The binder covered a helical face of its target, a HicB family antitoxin from a type II toxin-antitoxin system, along with the loop and short helix that follow it. This surface mixes hydrophobic patches with many acidic side chains.

Target sequence: MLPIVDYGSIAIVVPHVTAVGSTVTEDDKPGFEVFLTGMEDPVIIGFDTEDEATEARNELIAIIAQYHYTRELGPDFDINDLMNDKDDEGINEH

Starting minibinder, 86 residues: QRIVEFPRKEFEKVFDKLYKKMKKLAEEDPEKYDYVNPIRINGGLRVLILSTKKGSPILLIFVRRGDKASAYLVGSENLFFFLFLQ

All structures and outcomes here were computed, and none was measured at the bench. Each round made swaps in the baseline, meaning the best design up to that point.

## Round 1: V4M and Y72I

In terms of predicted binding, V4M with Y72I was a large step backward from the starting design. Binder Val4 had rested against target Ile79 and Met83, and binder Tyr72 against target Ala62, Ile63 and Gln66. The variant could not be placed reliably, so either patch may have been disrupted. The start remained the baseline.

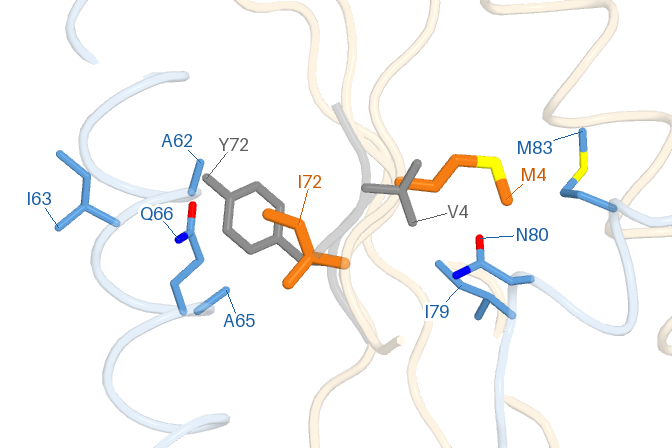
Y72I and V4M near target Ala62, Gln66, Ile79 and Met83, with old side chains gray, new ones orange and target residues blue. In every panel, a dashed line is a polar contact in that particular model; the description keeps to bonds found in a majority of the models.

## Round 2: V14W and L73F

The V14W/L73F mutant was predicted to bind far less avidly and was dropped. Binder Val14 had touched target Met83, while binder Leu73 lay against target Phe77 and Ile79. No convincing complex emerged, perhaps because one or both aromatic rings needed more room than was available.

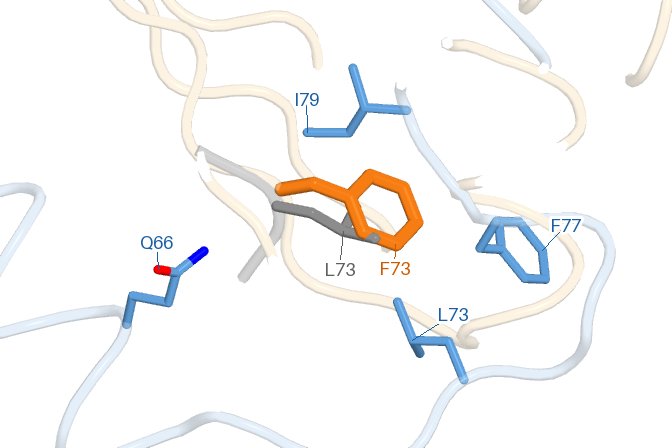
L73F, overlaid on the baseline pose, near target Gln66, Phe77 and Ile79.

## Round 3: K21R and S56G

K21R with S56G was evaluated for its modelled effect on binding, and the call was favorable. In the binder's first helix, Lys21 had hydrogen-bonded to the backbone of target Leu82 and Asp85, whereas Arg21 reached that of Asp81 and Leu82. Loop residue Ser56 had no lasting partner, but Gly56 made a backbone hydrogen bond to target Arg71, possibly helped by glycine's flexibility. Both swaps entered the baseline.

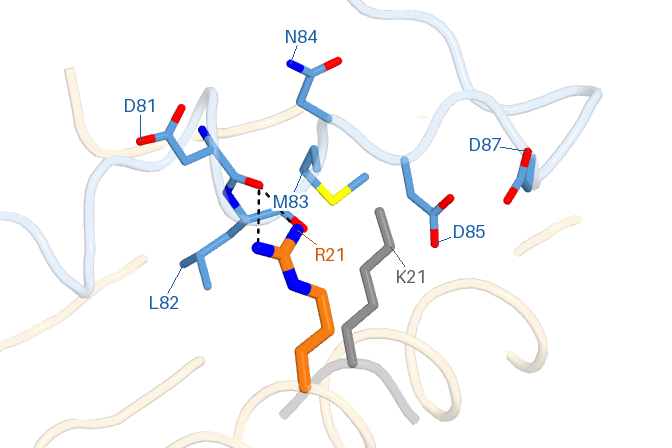
K21R beside target Asp81, Leu82 and Asp85.

## Round 4: A71I and S76A

After A71I and S76A, the binder was expected to bind much tighter. Both sit on its fifth strand. Ala71 had made no consistent contact, while the longer Ile71 reached target Leu82. Ala76 kept serine's packing against target Tyr69 and added a backbone hydrogen bond to target Arg71. Better hydrophobic filling and a better seated backbone could each have contributed, and both swaps were carried forward.

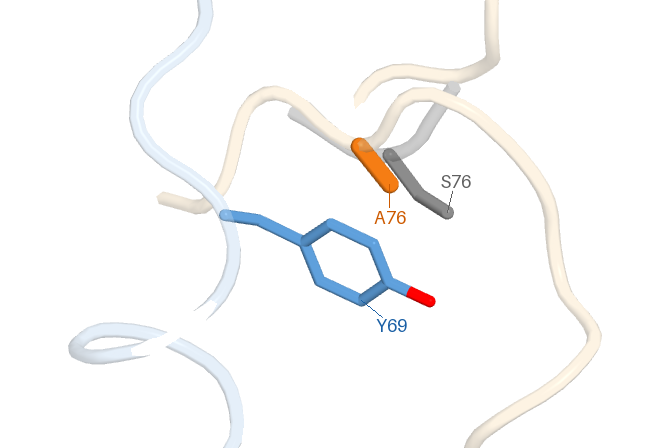
S76A beside target Tyr69.

## Round 5: L45M and G75A

As a variant of the new baseline, L45M/G75A was a weaker predicted binder and was set aside. Binder Leu45 had touched target Asn58 and Ile61, but methionine kept only Asn58. Ala75 actually gained contacts, including a backbone hydrogen bond to target Tyr69. Lost packing or strain from replacing glycine may have outweighed those gains.

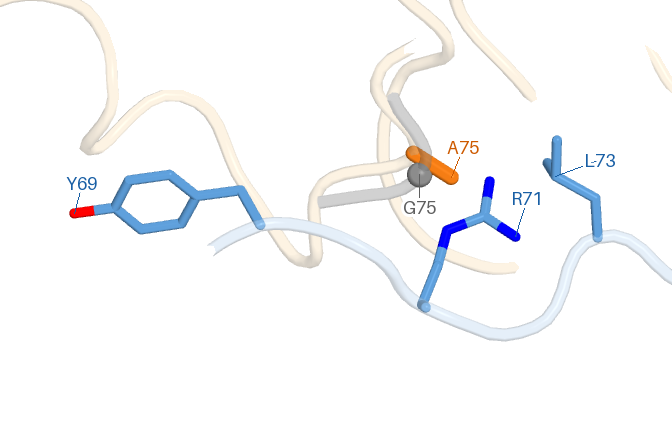
G75A near target Tyr69, Arg71 and Leu73.

## Round 6: K17E and R21Y

For modelled binding, K17E with R21Y was a major setback. Binder Lys17 and Arg21 had hydrogen-bonded to the target backbone from Asp81 to Met83, and the variant had no dependable placement. Removing two positive charges and adding a negative one probably suited this acidic stretch poorly. Neither swap was kept.

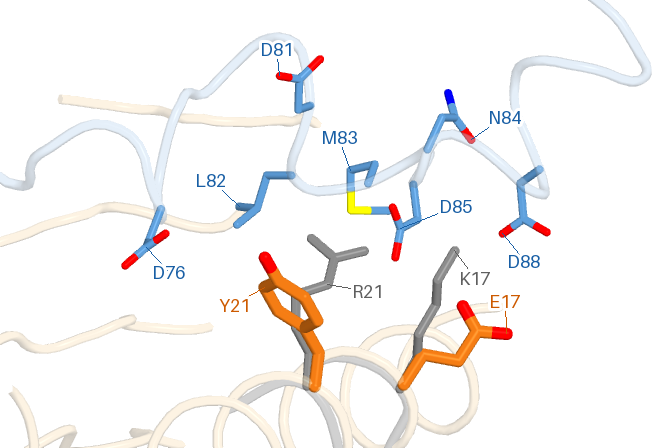
R21Y and K17E, overlaid on the baseline pose, near target Asp81, Leu82 and Met83.

## Round 7: Y33W and L85V

The Y33W/L85V mutant was expected to bind about as well as the baseline, which stayed in place. Binder Trp33 still lay against target Asp76 and Phe77 but lacked tyrosine's hydrogen bond to Asp76. The shorter Val85 lost hold of target Ile61. Those contacts may have been dispensable, or offset by gains such as a salt bridge from binder Arg21 to target Asp88.

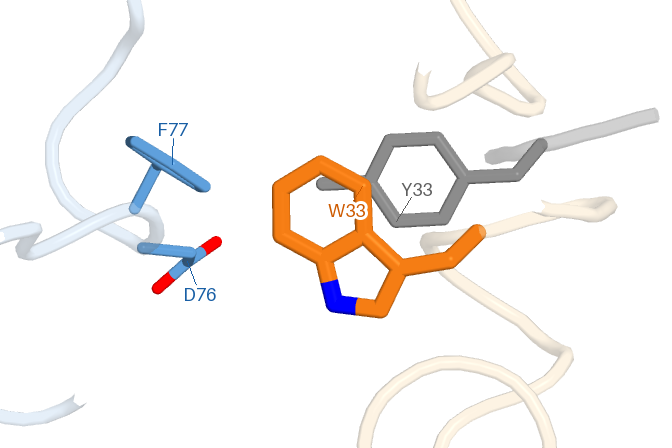
Y33W beside target Asp76 and Phe77.

## Round 8: R2Q and G75V

The computed verdict on R2Q with G75V was unfavorable, so neither was adopted. Binder Gln2 kept the backbone hydrogen bond to target Gln66 and added bonds to the backbone of Phe77 and Ile79. Val75 stayed paired with target Arg71 and touched Pro75. These added contacts do not explain the decline.

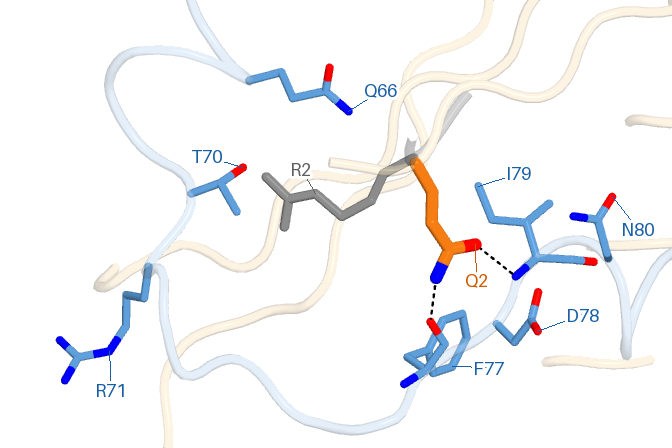
R2Q near target Gln66, Phe77, Asp78 and Ile79.

## Round 9: G56S and A76S

After G56S and A76S restored two original serines, the binder was predicted to bind much more loosely. Both positions lost their backbone hydrogen bonds to target Arg71, and Ser76 only grazed target Tyr69. This suggested that holding the target loop mattered, without showing which position mattered more. Gly56 and Ala76 stayed.

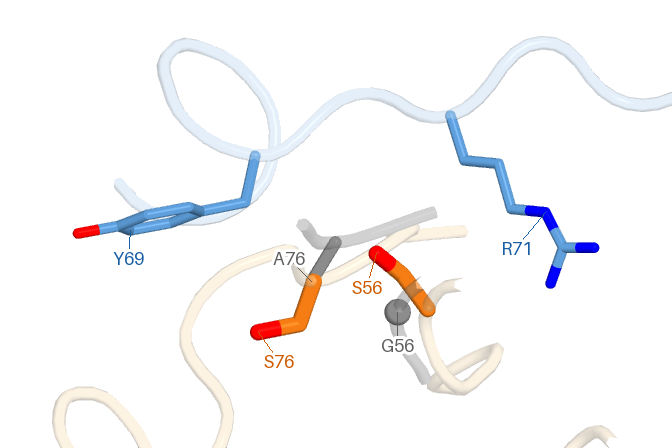
A76S and G56S near target Tyr69 and Arg71.

## Round 10: V4Y and N78I

The V4Y/N78I variant was a weaker binder in the model and was discarded. Binder Val4 had contacted target Ile79, Leu82 and Met83, while tyrosine kept only Ile79, suggesting a poorer fit. Binder Asn78 had hydrogen-bonded to target Tyr69 through both backbone and side chain, whereas nonpolar isoleucine hardly met it.

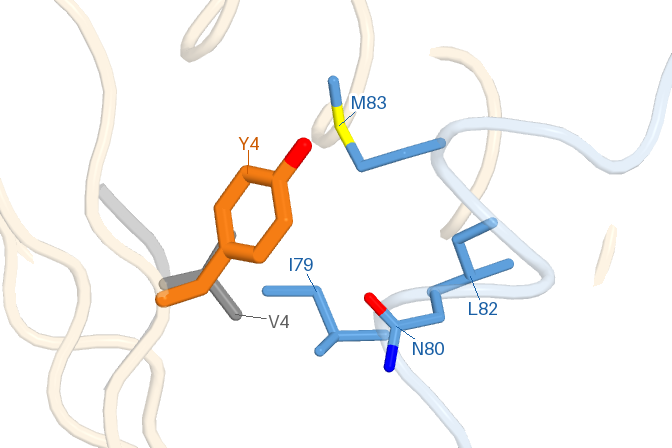
V4Y near target Ile79, Leu82 and Met83.

## Round 11: Q1I and G75I

In predicted binding, Q1I with G75I fell far behind the baseline. Binder Gln1 had no stable contact, and Ile1 reached target Gln66. Ile75 kept the backbone pairing with target Arg71 and touched Pro75. Elsewhere, binder Met22 and Leu25 lost target Phe77 and Asp76, respectively. Bulk at position 75 may have shifted that loop, though the contacts do not settle it.

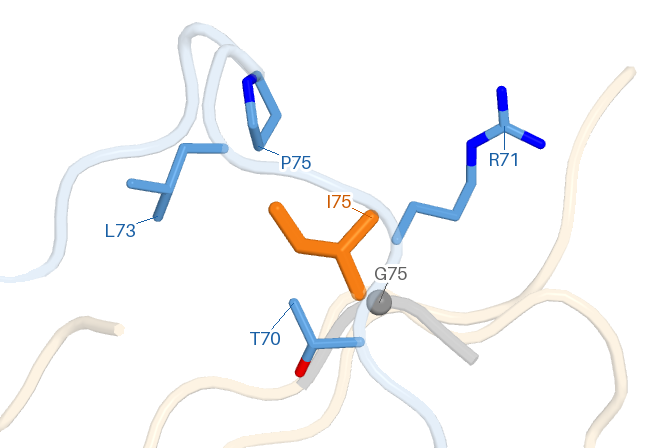
G75I near target Arg71, Leu73 and Pro75.

## Round 12: R2N and R64A

The R2N/R64A mutant was expected to bind less avidly and was not retained. Binder position 2 kept its backbone hydrogen bond to target Gln66, and position 64 only brushed target Glu55 before and after. The direct contacts explain little, but losing two positive charges may have reduced attraction to an acidic target.

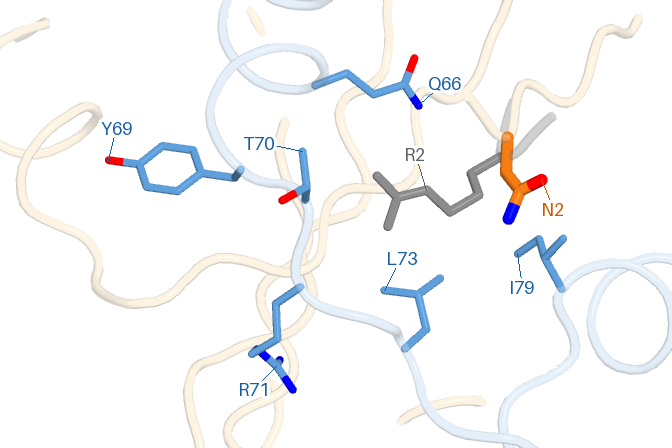
R2N near target Gln66, Thr70 and Ile79.

## Round 13: R2Q and I3M

For R2Q with I3M, the predicted effect on binding was unfavorable, and the baseline stood. Binder Gln2 preserved the backbone bond to target Gln66, and position 3 was marginal to the interface with either side chain. No clear cause appeared, although the charge of Arg2 was again missing.

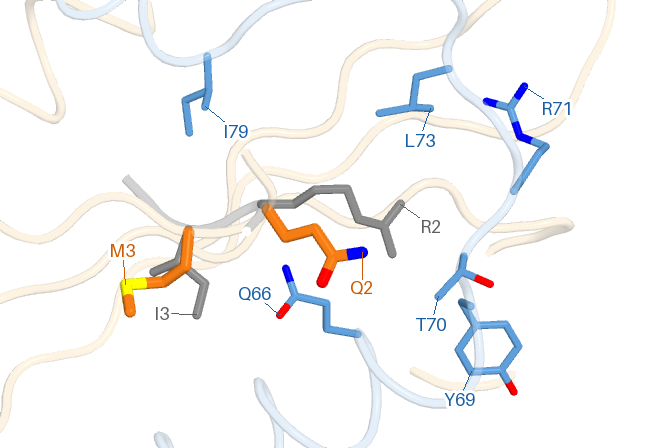
R2Q and I3M near target Gln66 and Ile79.

## Round 14: K54Y and R64Y

After K54Y and R64Y, the binder was predicted to bind much as before, so the baseline was unchanged. Binder position 54 still scarcely reached target Arg71, while Tyr64 settled against target Glu55, which arginine had only skimmed. Two positive charges went without evident cost, so net charge alone seemed a poor guide.

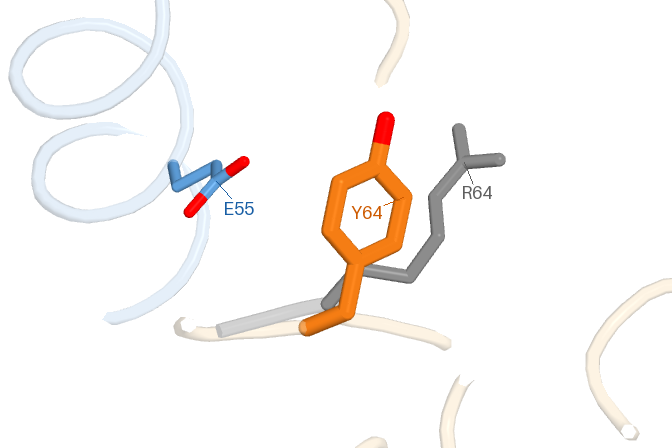
R64Y beside target Glu55.

## Round 15: L25F and Y72F

Relative to the baseline, L25F/Y72F was a weaker predicted binder and was left behind. Binder Phe25 kept leucine's contact with target Phe77 but lost Asp76. Phe72 covered target Ala62, Ile63 and Gln66 just as tyrosine had. Either the ring at 25 or the missing hydroxyl at 72 could have been responsible.

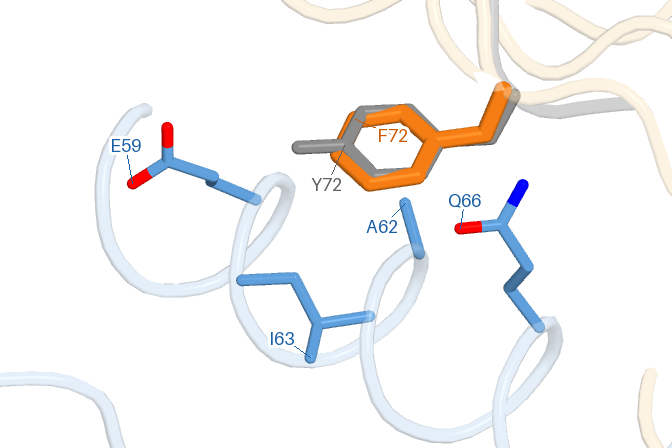
Y72F near target Ala62, Ile63 and Gln66.

## Round 16: V4I and R21E

In computed binding, V4I with R21E was a large step backward, and neither was kept. Binder Val4 had sat among target Ile79, Leu82 and Met83, with Arg21 bonded to the nearby target backbone. The variant gave no trustworthy bound structure. Glutamate cannot donate those hydrogen bonds and may have been repelled by the target's aspartates, though crowding by Ile4 was also possible.

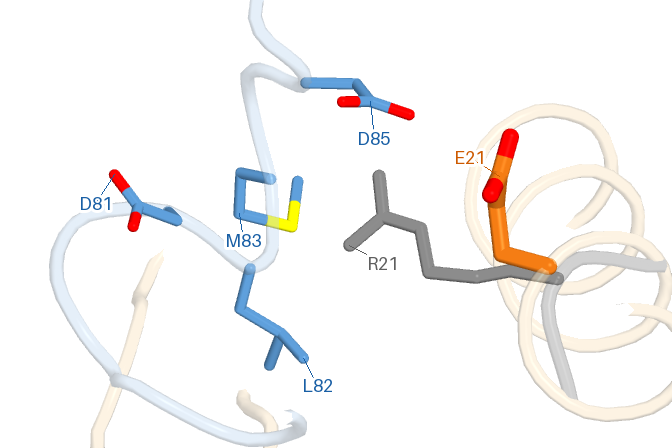
R21E, overlaid on the baseline pose, near target Asp81, Leu82 and Asp85.

## Round 17: Y72H and A76P

The Y72H/A76P mutant was modelled as binding far less avidly and was dropped. Binder His72 kept target Ala62 but lost Ile63 and Gln66. Pro76 gave up the backbone bond to target Arg71 and most contact with Tyr69. The smaller ring and proline's constrained backbone were both plausible causes.

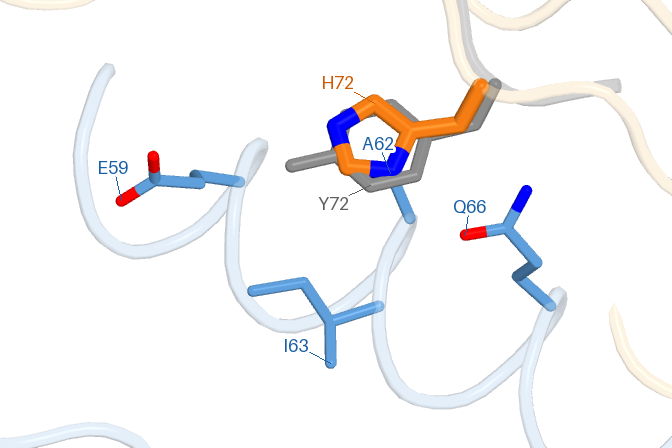
Y72H near target Ala62, Ile63 and Gln66.

## Round 18: Y72H and G75Q

Y72H with G75Q drew a strongly unfavorable binding prediction. Binder His72 hydrogen-bonded to target Gln66 but again packed only against Ala62. Gln75 touched target Arg71 and Leu73 yet lost glycine's backbone pairing with Arg71. The new contacts apparently could not make up for the old.

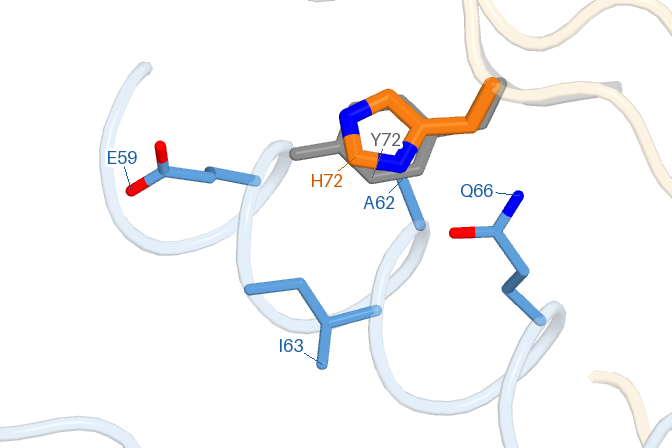
Y72H with target Glu59, Ala62, Ile63 and Gln66.

## What the predictions favor

The best design came from round 4. It carried K21R, S56G, A71I and S76A and was predicted to bind far better than the start.

Final sequence: QRIVEFPRKEFEKVFDKLYKRMKKLAEEDPEKYDYVNPIRINGGLRVLILSTKKGGPILLIFVRRGDKASIYLVGAENLFFFLFLQ

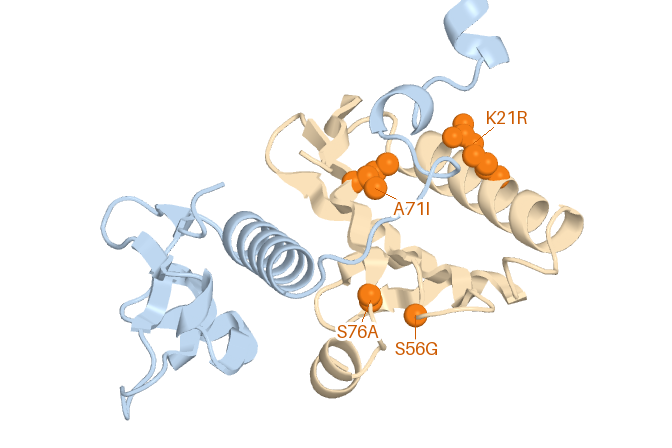
The whole final complex, with the target pale blue, the binder pale orange and side chains that differ from the start as orange spheres.

Because swaps came in pairs, preferences at single positions remain inferences. The predictions favored aliphatic side chains against the target's short helix, with binder Val4, Val14, Ile71 and Leu73 covering the patch of target Ile79, Leu82 and Met83. On the longer target helix, they favored binder Leu45 against Ile61 and binder Tyr72 across Ala62, Ile63 and Gln66.

At the target loop around Tyr69 and Arg71, they favored backbone hydrogen bonds from the binder's small Gly56, Gly75 and Ala76, supported by polar Asn78. Near the acidic stretch around target Asp81, they favored positively charged hydrogen-bond donors at binder positions 17 and 21.

The binder changes to avoid were acids at 17 or 21, aromatic rings at 4, 14 or 73, and replacements for Arg2, Tyr72 or Gly75. Positions 33, 54, 64 and 85 appeared more tolerant. Extra contacts alone were no assurance of better predicted binding, as every variant with a larger residue at position 75 showed.